Designing an antibody Fv against the ParE toxin

The target is the ParE toxin of the type II toxin-antitoxin system parDE, from Alphaproteobacteria: MAKLIVSPQAELDTATIVAMLTDTAGTSVAERYRRDFEELFERFTKFPTSGSPRRSLSRYARIGVVAPYVVIYEHRGETVRIVRVLDGRRNITRKLVRE

The starting binder, with heavy (HC) and light (LC) chains each numbered sequentially: VH: QVQLQQSAAELARPGASVKMSCKASGYDITDFDMHWIKQRPGQGLEWIGYIDPDDGDTEYNQKFRDKTTLTADKSSSTAYMQLSSLTSEDSAVYYCARLLLVFPAFDYWGQGTLVTVSA VL: QAVVTQESALTTSPGETVTLTCRSSTGAVTTENYANWVQEKPDHLFTGLIGGTSNRNPGVPARFSGSLIGDKAALTITGAQTEDEAIYFCALNYNYRWVFGGGTKLTVL

Predicted complex (target, then binder):
């Protein structure tokens, strides 16, 4: 089991998405997405290599999908670090990931 | 608007080297990888390789590894490809193209640089 | 070495739906091949249409769609227009390396 770290930016990303969904689609939809993100994060701790690699985003970057959102994480050693949670329909730049 | 402006056509002799450029405008070149593609008449398209303009990291098609060198100068927003030891097989149009990172897509292409190798 | 195969030529008419296909010599095309569709118009004008199997690039008309059909990637043009006459290349990713198909010349009469 890998240790899960959710970066401050990924926490803000998730909260922003849930808040926006609450406003536009209602609390039930927003809570479903929040659960789906949490379930995906937990799956990465059990299967850290299950996300598709994206070496061009960063050396250890991998992605998972909760459509239409993309969860970007890094797997290094025994740690899974959730880097960003972003709308996958936008052009996601290297700067948004590497900081 | 995103634009990739490539350098002018090259006429070269066998055994020479040429270096062509691809200047990016409308975005920060360090945000995405730059890919290079070869088009010979009747041969379709061949992928050559890419460079990450931020750190200079490269990946090559093995066919082109000893033929090509990819570099970038992020201060001038320009990527470069050098072809060495030219032969007639290197006569082609060469394109730069940007590749999106998450759902990979060759979205913008340069206009191409024609290289003609003749004795 | 993987080979990517496309129809060499197809003919359609304005308003018709046409589907171009892209086959991999290594087996079924999957979403992990990140199928791309690129349009070449006269004078070497290349425009990316589709990436990641089905993701339409910004500014690309909605009549262009990408999908997997059976073992192949597919580009469907719903309601072809005369300006769609072009050569269409697909590209498949194999472990960070790209292979282009030979291109399909689409004629719209």
């Amino acid at each position: 089991m890998a240790k899960l770290i959710v970066s401050p930016q990924a926490e803000l990303d998730t909260a922003t998405i849930v808040a926006m969904l609450t406003d536009t689609a209602g609390t039930s939809v927003a809570e479903r997405y929040r659960r789906d993100f949490e379930e995906l994060f937990e799956r990465f701790t059990k299967f850290p290599t299950s996300g598709s690699p994206r070496r061009s985003l960063s050396r250890y970057a991998r992605i998972g999908v909760v459509a239409p959102y993309v969860v970007i994480y890094e797997h290094r050693g025994e740690t899974v670090r959730i880097v960003r949670v972003l709308d996958g329909r936008r052009n996601i730049t290297r700067k948004l990931v590497r900081e | 608007q995103v634009q990739l402006q490539q350098s002018a056509a090259e006429l070269a002799r066998p055994g020479a080297s040429v270096k062509m450029s691809c200047k990016a405008s409308g975005y920060d070149i360090t945000d995405f990888d730059m890919h290079w593609i070869k088009q010979r008449p009747g041969q379709g398209l061949e992928w050559i390789g890419y460079i990450d303009p931020d750190d200079g990291d490269t990946e090559y098609n093995q066919k082109f590894r000893d033929k090509t060198t990819l570099t970038a100068d992020k201060s001038s927003s320009t990527a470069y490809m050098q072809l060495s030891s030219l032969t007639s097989e290197d006569s082609a149009v060469y394109y730069c193209a940007r590749l999106l990172l998450v759902f990979p897509a060759f979205d913008y292409w340069g206009q191409g640089t024609l290289v003609t190798v003749s004795a | 070495q993987a080979v990517v195969t496309q129809e060499s030529a197809l003919t359609t008419s304005p308003g018709e739906t046409v589907t171009l296909t892209c086959r991999s010599s290594t087996g079924a095309v999957t979403t992990e091949n990140y199928a791309n569709w690129v349009q070449e118009k006269p004078d070497h004008l290349f425009t990316g249409l589709i990436g990641g199997t089905s993701n339409r690039n910004p500014g690309v008309p909605a009549r262009f769609s990408g999908s997997l059909i059976g073992d192949k990637a597919a580009l469907t043009i719903t309601g072809a227009q005369t300006e769609d006459e072009a050569i269409y290349f697909c590209a498949l990713n194999y472990n960070y390396r790209w292979v282009f198909g030979g291109g399909t010349k689409l004629t719209v009469l």

All structures and binding outcomes here are computed predictions, not assay results.

1. Problem: How does HC F32->Y + HC D33->N affect affinity? Solution: Predicted affinity falls sharply, so the starting design remains the parent. In the parent, HC F32 rests against target T93, while HC D33 hydrogen-bonds to target S56 and forms a salt bridge with target R94. The mutant has no reliable pose, but losing the charge that pairs with arginine is a plausible cost.

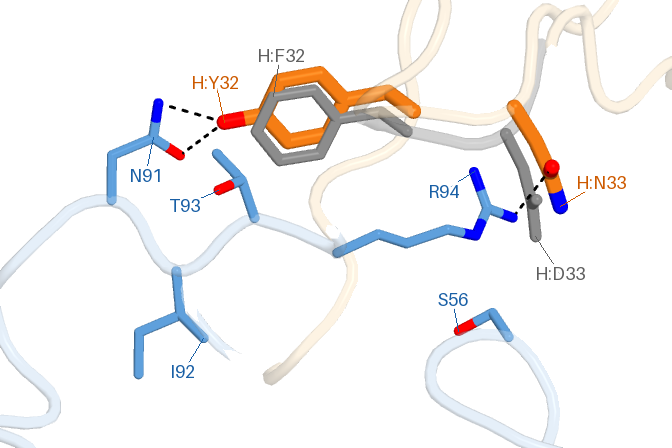
HC F32->Y + HC D33->N near target S56, T93 and R94, with old side chains gray, new ones orange and target residues blue. Throughout, dashed lines are the polar contacts of just the one model drawn; the text follows the consensus of the predictions, so the two can differ.

2. Problem: Does HC L100->I + HC L101->I make a weaker binder? Solution: Yes, a far weaker one is predicted. HC L100 contacts target N91, and HC L101 fits against target S56, L57 and R94. Isoleucine is also hydrophobic but branches nearer the backbone, which may spoil this fit; the mutant's placement is uncertain.

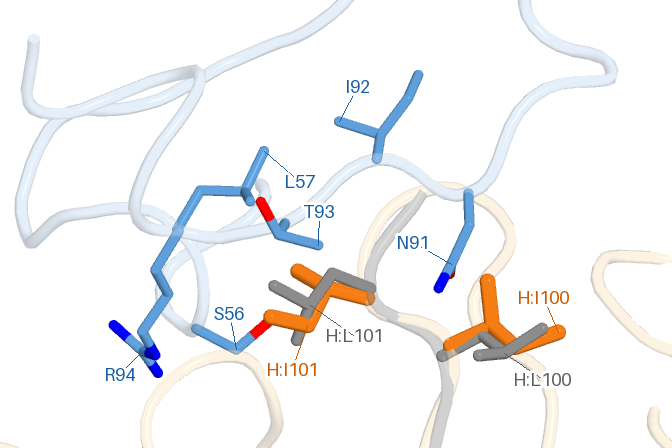
HC L100->I + HC L101->I near target S56, L57, N91 and R94.

3. Problem: Would you expect HC Y50->R + LC Y34->L to destabilise the complex? Solution: No, it is predicted to be stabilised, and this mutant becomes the parent. HC position 50 gives up a faint contact with target S56. LC L34 loses the tyrosine's hydrogen bond to target R54 and only grazes that residue, which now meets HC P104. The smaller leucine may let the arginine settle against CDR-H3, though neither mutation is tested alone.

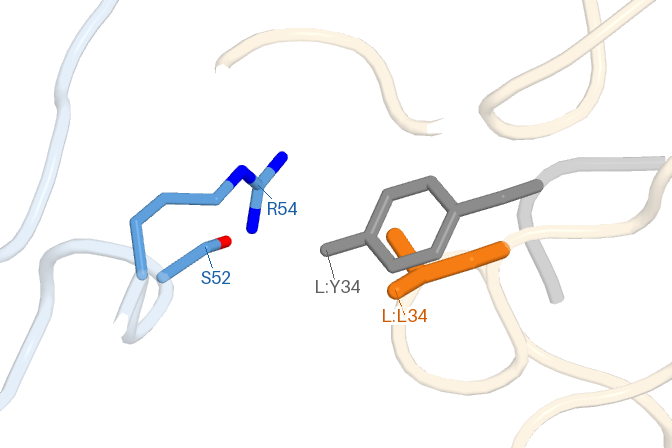
LC Y34->L near target S52 and R54.

4. Problem: What does HC L101->V + HC F103->W do to affinity? Solution: Predicted affinity decreases. HC V101 keeps target L57 and hydrogen-bonds through its backbone to target R54, but no longer reaches target S56, T93 or R94. HC W103 keeps target V70 and hydrogen-bonds to the backbone of target G88. HC D33 also loses its bond to target S56, and the losses apparently outweigh the gains.

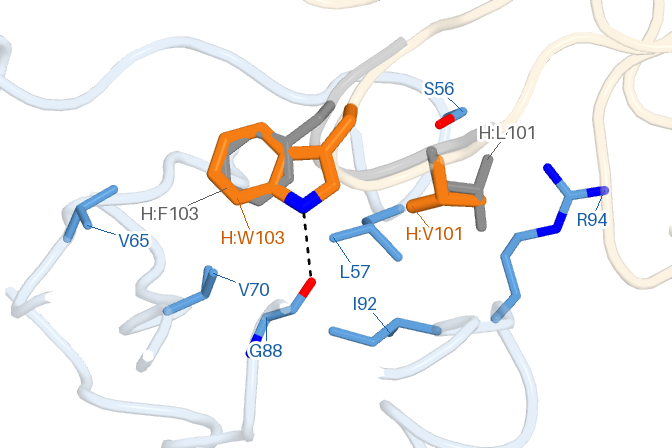
HC L101->V + HC F103->W near target L57, V70, G88 and R94.

5. Problem: Is binding weaker with HC F32->Y + HC D33->G? Solution: Yes, modelled binding is much weaker, with no dependable pose. Glycine has no side chain to offer target S56 or R94, which again suggests that the aspartate matters. However, the accompanying tyrosine could also disturb the contact with target T93.

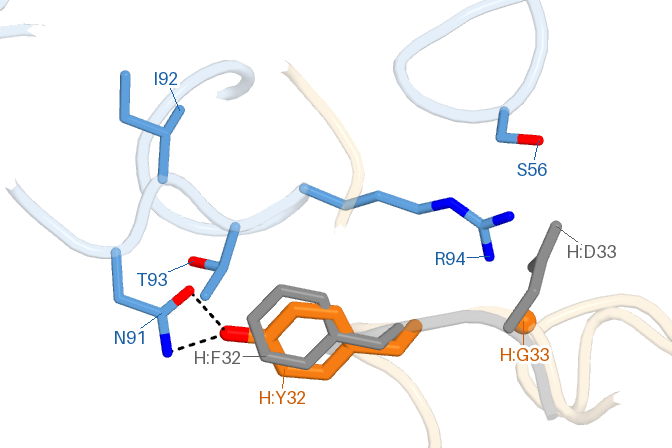
HC F32->Y + HC D33->G near target S56, T93 and R94.

6. Problem: Would HC D52->W + LC E32->S destabilise the complex? Solution: Yes, severe destabilisation is predicted, and the binder cannot be placed reliably. HC D52 forms a salt bridge with target R94 that a bulky, neutral tryptophan cannot supply. LC E32 only brushes target S52 and P53, but its share of the loss is unknown.

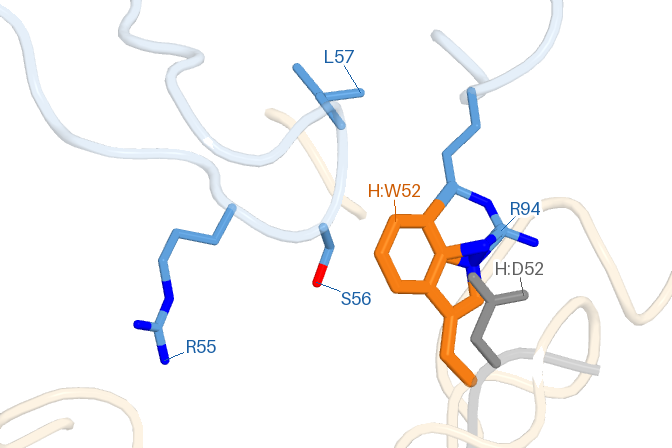
HC D52->W near target S56 and R94.

7. Problem: How does affinity respond to HC D31->M + HC D52->E? Solution: Computed affinity drops steeply, leaving no trustworthy pose. Methionine cannot replace the salt bridge from HC D31 to target K95. HC E52 retains the charge that pairs with target R94, but its extra length may not suit the geometry.

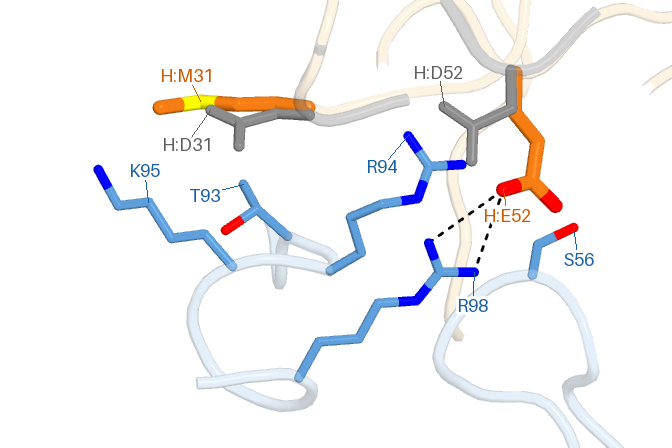
HC D31->M + HC D52->E near target T93, R94, K95 and R98.

8. Problem: Can you tell whether HC T30->V + HC L100->N weakens binding? Solution: It is predicted to weaken it greatly. HC T30 bonds to target R94 through its backbone, as valine could too, and HC L100 only skims target N91 in this parent. With the mutant's pose unresolved, these contacts do not explain the loss.

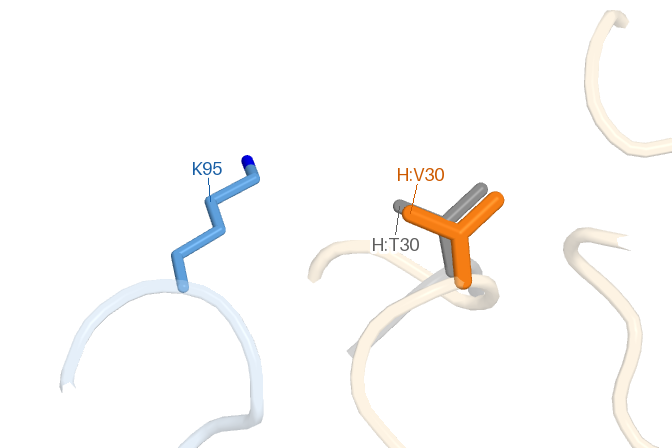
HC T30->V near target K95.

9. Problem: Would you expect a less stable complex with HC L101->Y + LC Y96->A? Solution: Yes, the modelled complex is far less stable, and its arrangement is uncertain. Tyrosine may be too large for the leucine's place among target S56, L57, T93 and R94. Alanine, meanwhile, removes the ring that lies against target R55.

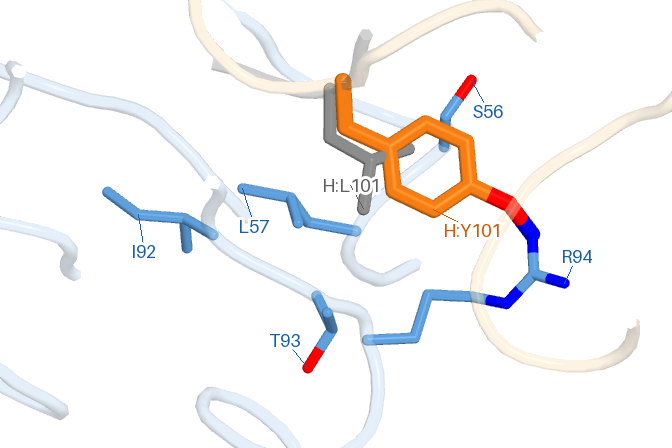
HC L101->Y near target S56, L57, T93 and R94.

10. Problem: What is the effect of HC F32->D + HC E59->Y on affinity? Solution: Predicted affinity decreases greatly. HC D32 trades packing against target T93 for a bond from its backbone to target R94, and HC Y59 loses the glutamate's salt bridge with target R55. HC D31, L101 and P104 also shed contacts, suggesting a wider loosening. An added acid near basic residues does not guarantee a gain.

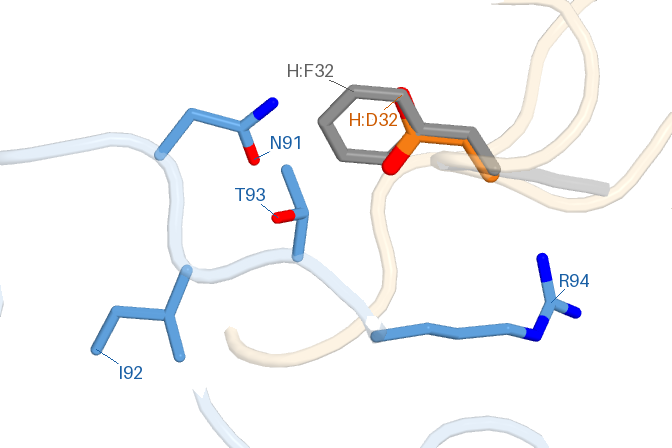
HC F32->D near target N91, T93 and R94.

11. Problem: Does HC F32->N + HC D33->Y give a weaker binder? Solution: Yes, predicted binding is far weaker. HC N32 hydrogen-bonds to target N91 instead of covering target T93. HC Y33 leans on target S56, without the aspartate's hydrogen bond or its salt bridge to target R94. The backbone bond between HC D31 and target R94 also goes, as does the bridge from HC E59 to target R55. The new contacts seem poor compensation.

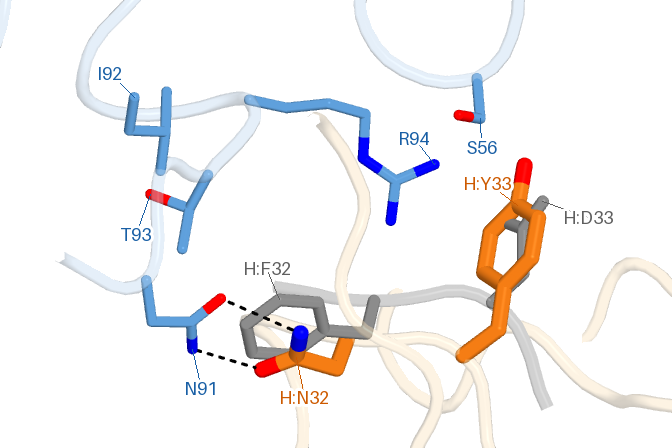
HC F32->N + HC D33->Y near target S56, N91, T93 and R94.

12. Problem: Is HC D28->R + LC Y96->G likely to destabilise the complex? Solution: Yes, destabilisation is predicted. HC R28 puts a positive charge beside target K95, probably turning attraction into repulsion, and HC D31 loses its own salt bridge to that lysine. LC G96 also gives up the tyrosine's contact with target R55.

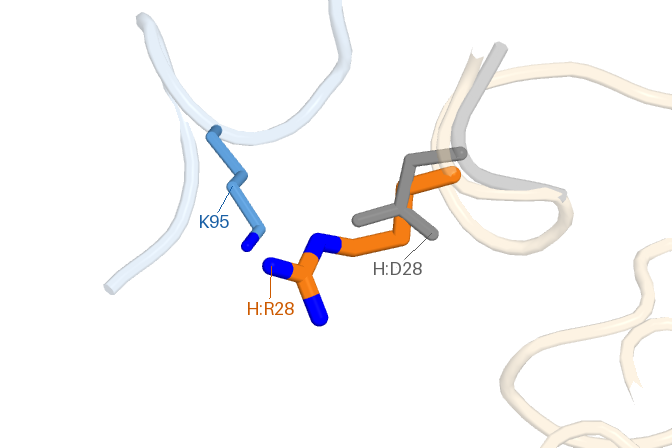
HC D28->R near target K95.

13. Problem: How does HC F32->Y + HC V102->T change affinity? Solution: Expected affinity falls a long way, and no clear pose emerges. HC V102 sits against target V70 and I92, hydrophobic neighbours that may not welcome threonine's hydroxyl. HC Y32 again accompanies a large loss, so either mutation could be responsible.

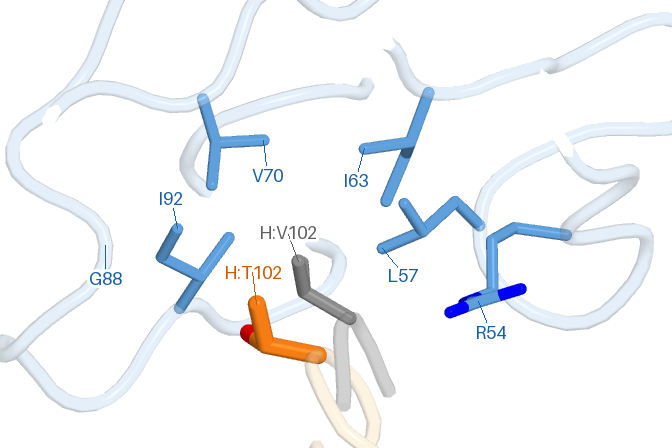
HC V102->T near target R54, V70 and I92.

14. Problem: Is the binder weaker with HC D31->H + HC F32->D? Solution: Yes, it is predicted to be much weaker, with no convincing pose. Histidine removes an acid paired with target K95, and aspartate removes the ring against target T93. Shifting the negative charge along by one residue apparently does not preserve its role.

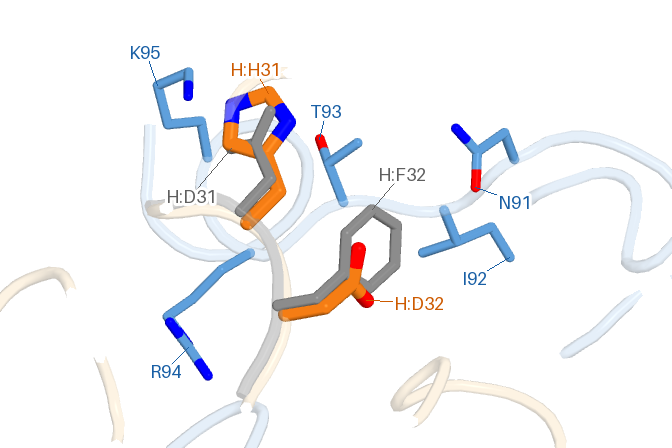
HC D31->H + HC F32->D, laid onto the parent's pose, near target T93, R94 and K95.

15. Problem: Would you expect LC S54->F + LC N55->I to destabilise the complex? Solution: No, it is predicted to be stabilised, and this mutant becomes the parent. Two polar CDR-L2 residues become hydrophobic, yet neither position touches the target consistently before or after. The contacts do not explain the gain.

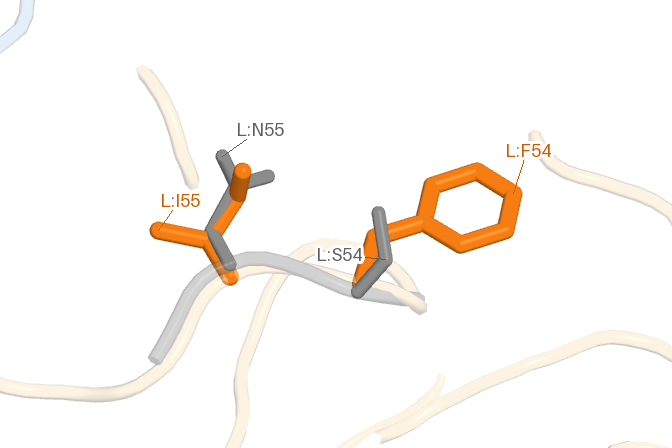
LC S54->F + LC N55->I, with no target residue near enough to draw.

16. Problem: What happens to affinity with HC L101->P + LC T31->E? Solution: Computed affinity decreases sharply. HC P101 keeps target L57 and R94 and gains a backbone hydrogen bond to target S56, but loses the leucine's packing against target S56 and T93. HC D33 loses its bond to target S56, HC D31 switches a hydrogen bond from target K95 to R94, and HC V102 gains target L57. Proline may reshape the loop unfavorably, while LC position 31 makes no lasting contact either way.

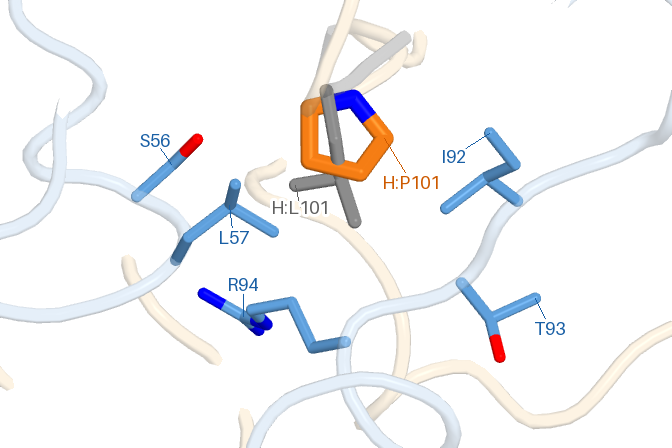
HC L101->P near target S56, L57, T93 and R94.

17. Problem: Does HC L101->P + HC P104->F weaken the binder? Solution: Yes, modelled binding is far weaker, and the pose is unreliable. The mutant removes both the well-packed leucine and the proline against target R54. Relocating a proline probably changes the shapes that CDR-H3 can adopt.

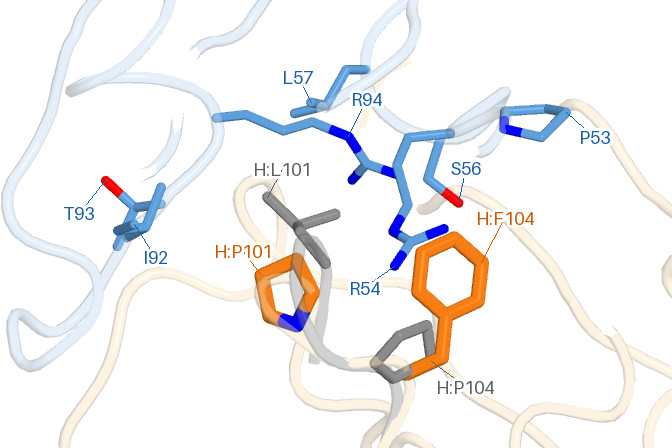
HC L101->P + HC P104->F, laid onto the parent's pose, near target R54, S56, L57 and R94.

The best design is mutant 15, carrying HC Y50->R + LC Y34->L + LC S54->F + LC N55->I. It is predicted to bind far better than the start, with moderate confidence in its interface: VH: QVQLQQSAAELARPGASVKMSCKASGYDITDFDMHWIKQRPGQGLEWIGRIDPDDGDTEYNQKFRDKTTLTADKSSSTAYMQLSSLTSEDSAVYYCARLLLVFPAFDYWGQGTLVTVSA VL: QAVVTQESALTTSPGETVTLTCRSSTGAVTTENLANWVQEKPDHLFTGLIGGTFIRNPGVPARFSGSLIGDKAALTITGAQTEDEAIYFCALNYNYRWVFGGGTKLTVL

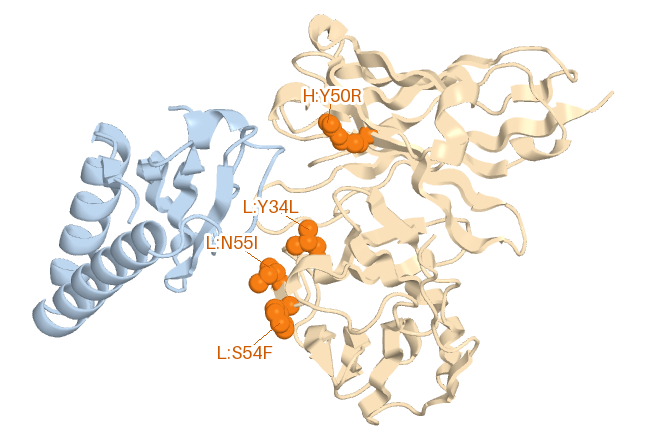
The final complex, with the target pale blue, the binder pale orange and side chains that differ from the start as orange spheres.

The predictions favor acids facing this target's basic helix: aspartates at HC 28 and 31 for target K95, and at HC 33 and 52 for target R94. They also favor phenylalanine at HC 32 against target T93, and a hydrophobic CDR-H3 in which HC L101, V102 and F103 cover target L57, V70 and I92. HC P104 and the aromatic LC Y96 complete the interface at target R54 and R55, respectively.

The predicted gains come from mutations around or away from this core that leave its residues in place. The predictions disfavor removing its acids, placing a positive charge by target K95, stripping the ring from LC Y96, or replacing HC F32 or L101, even with similar residues. Because every mutant carries two mutations, each of these single-position preferences remains an inference.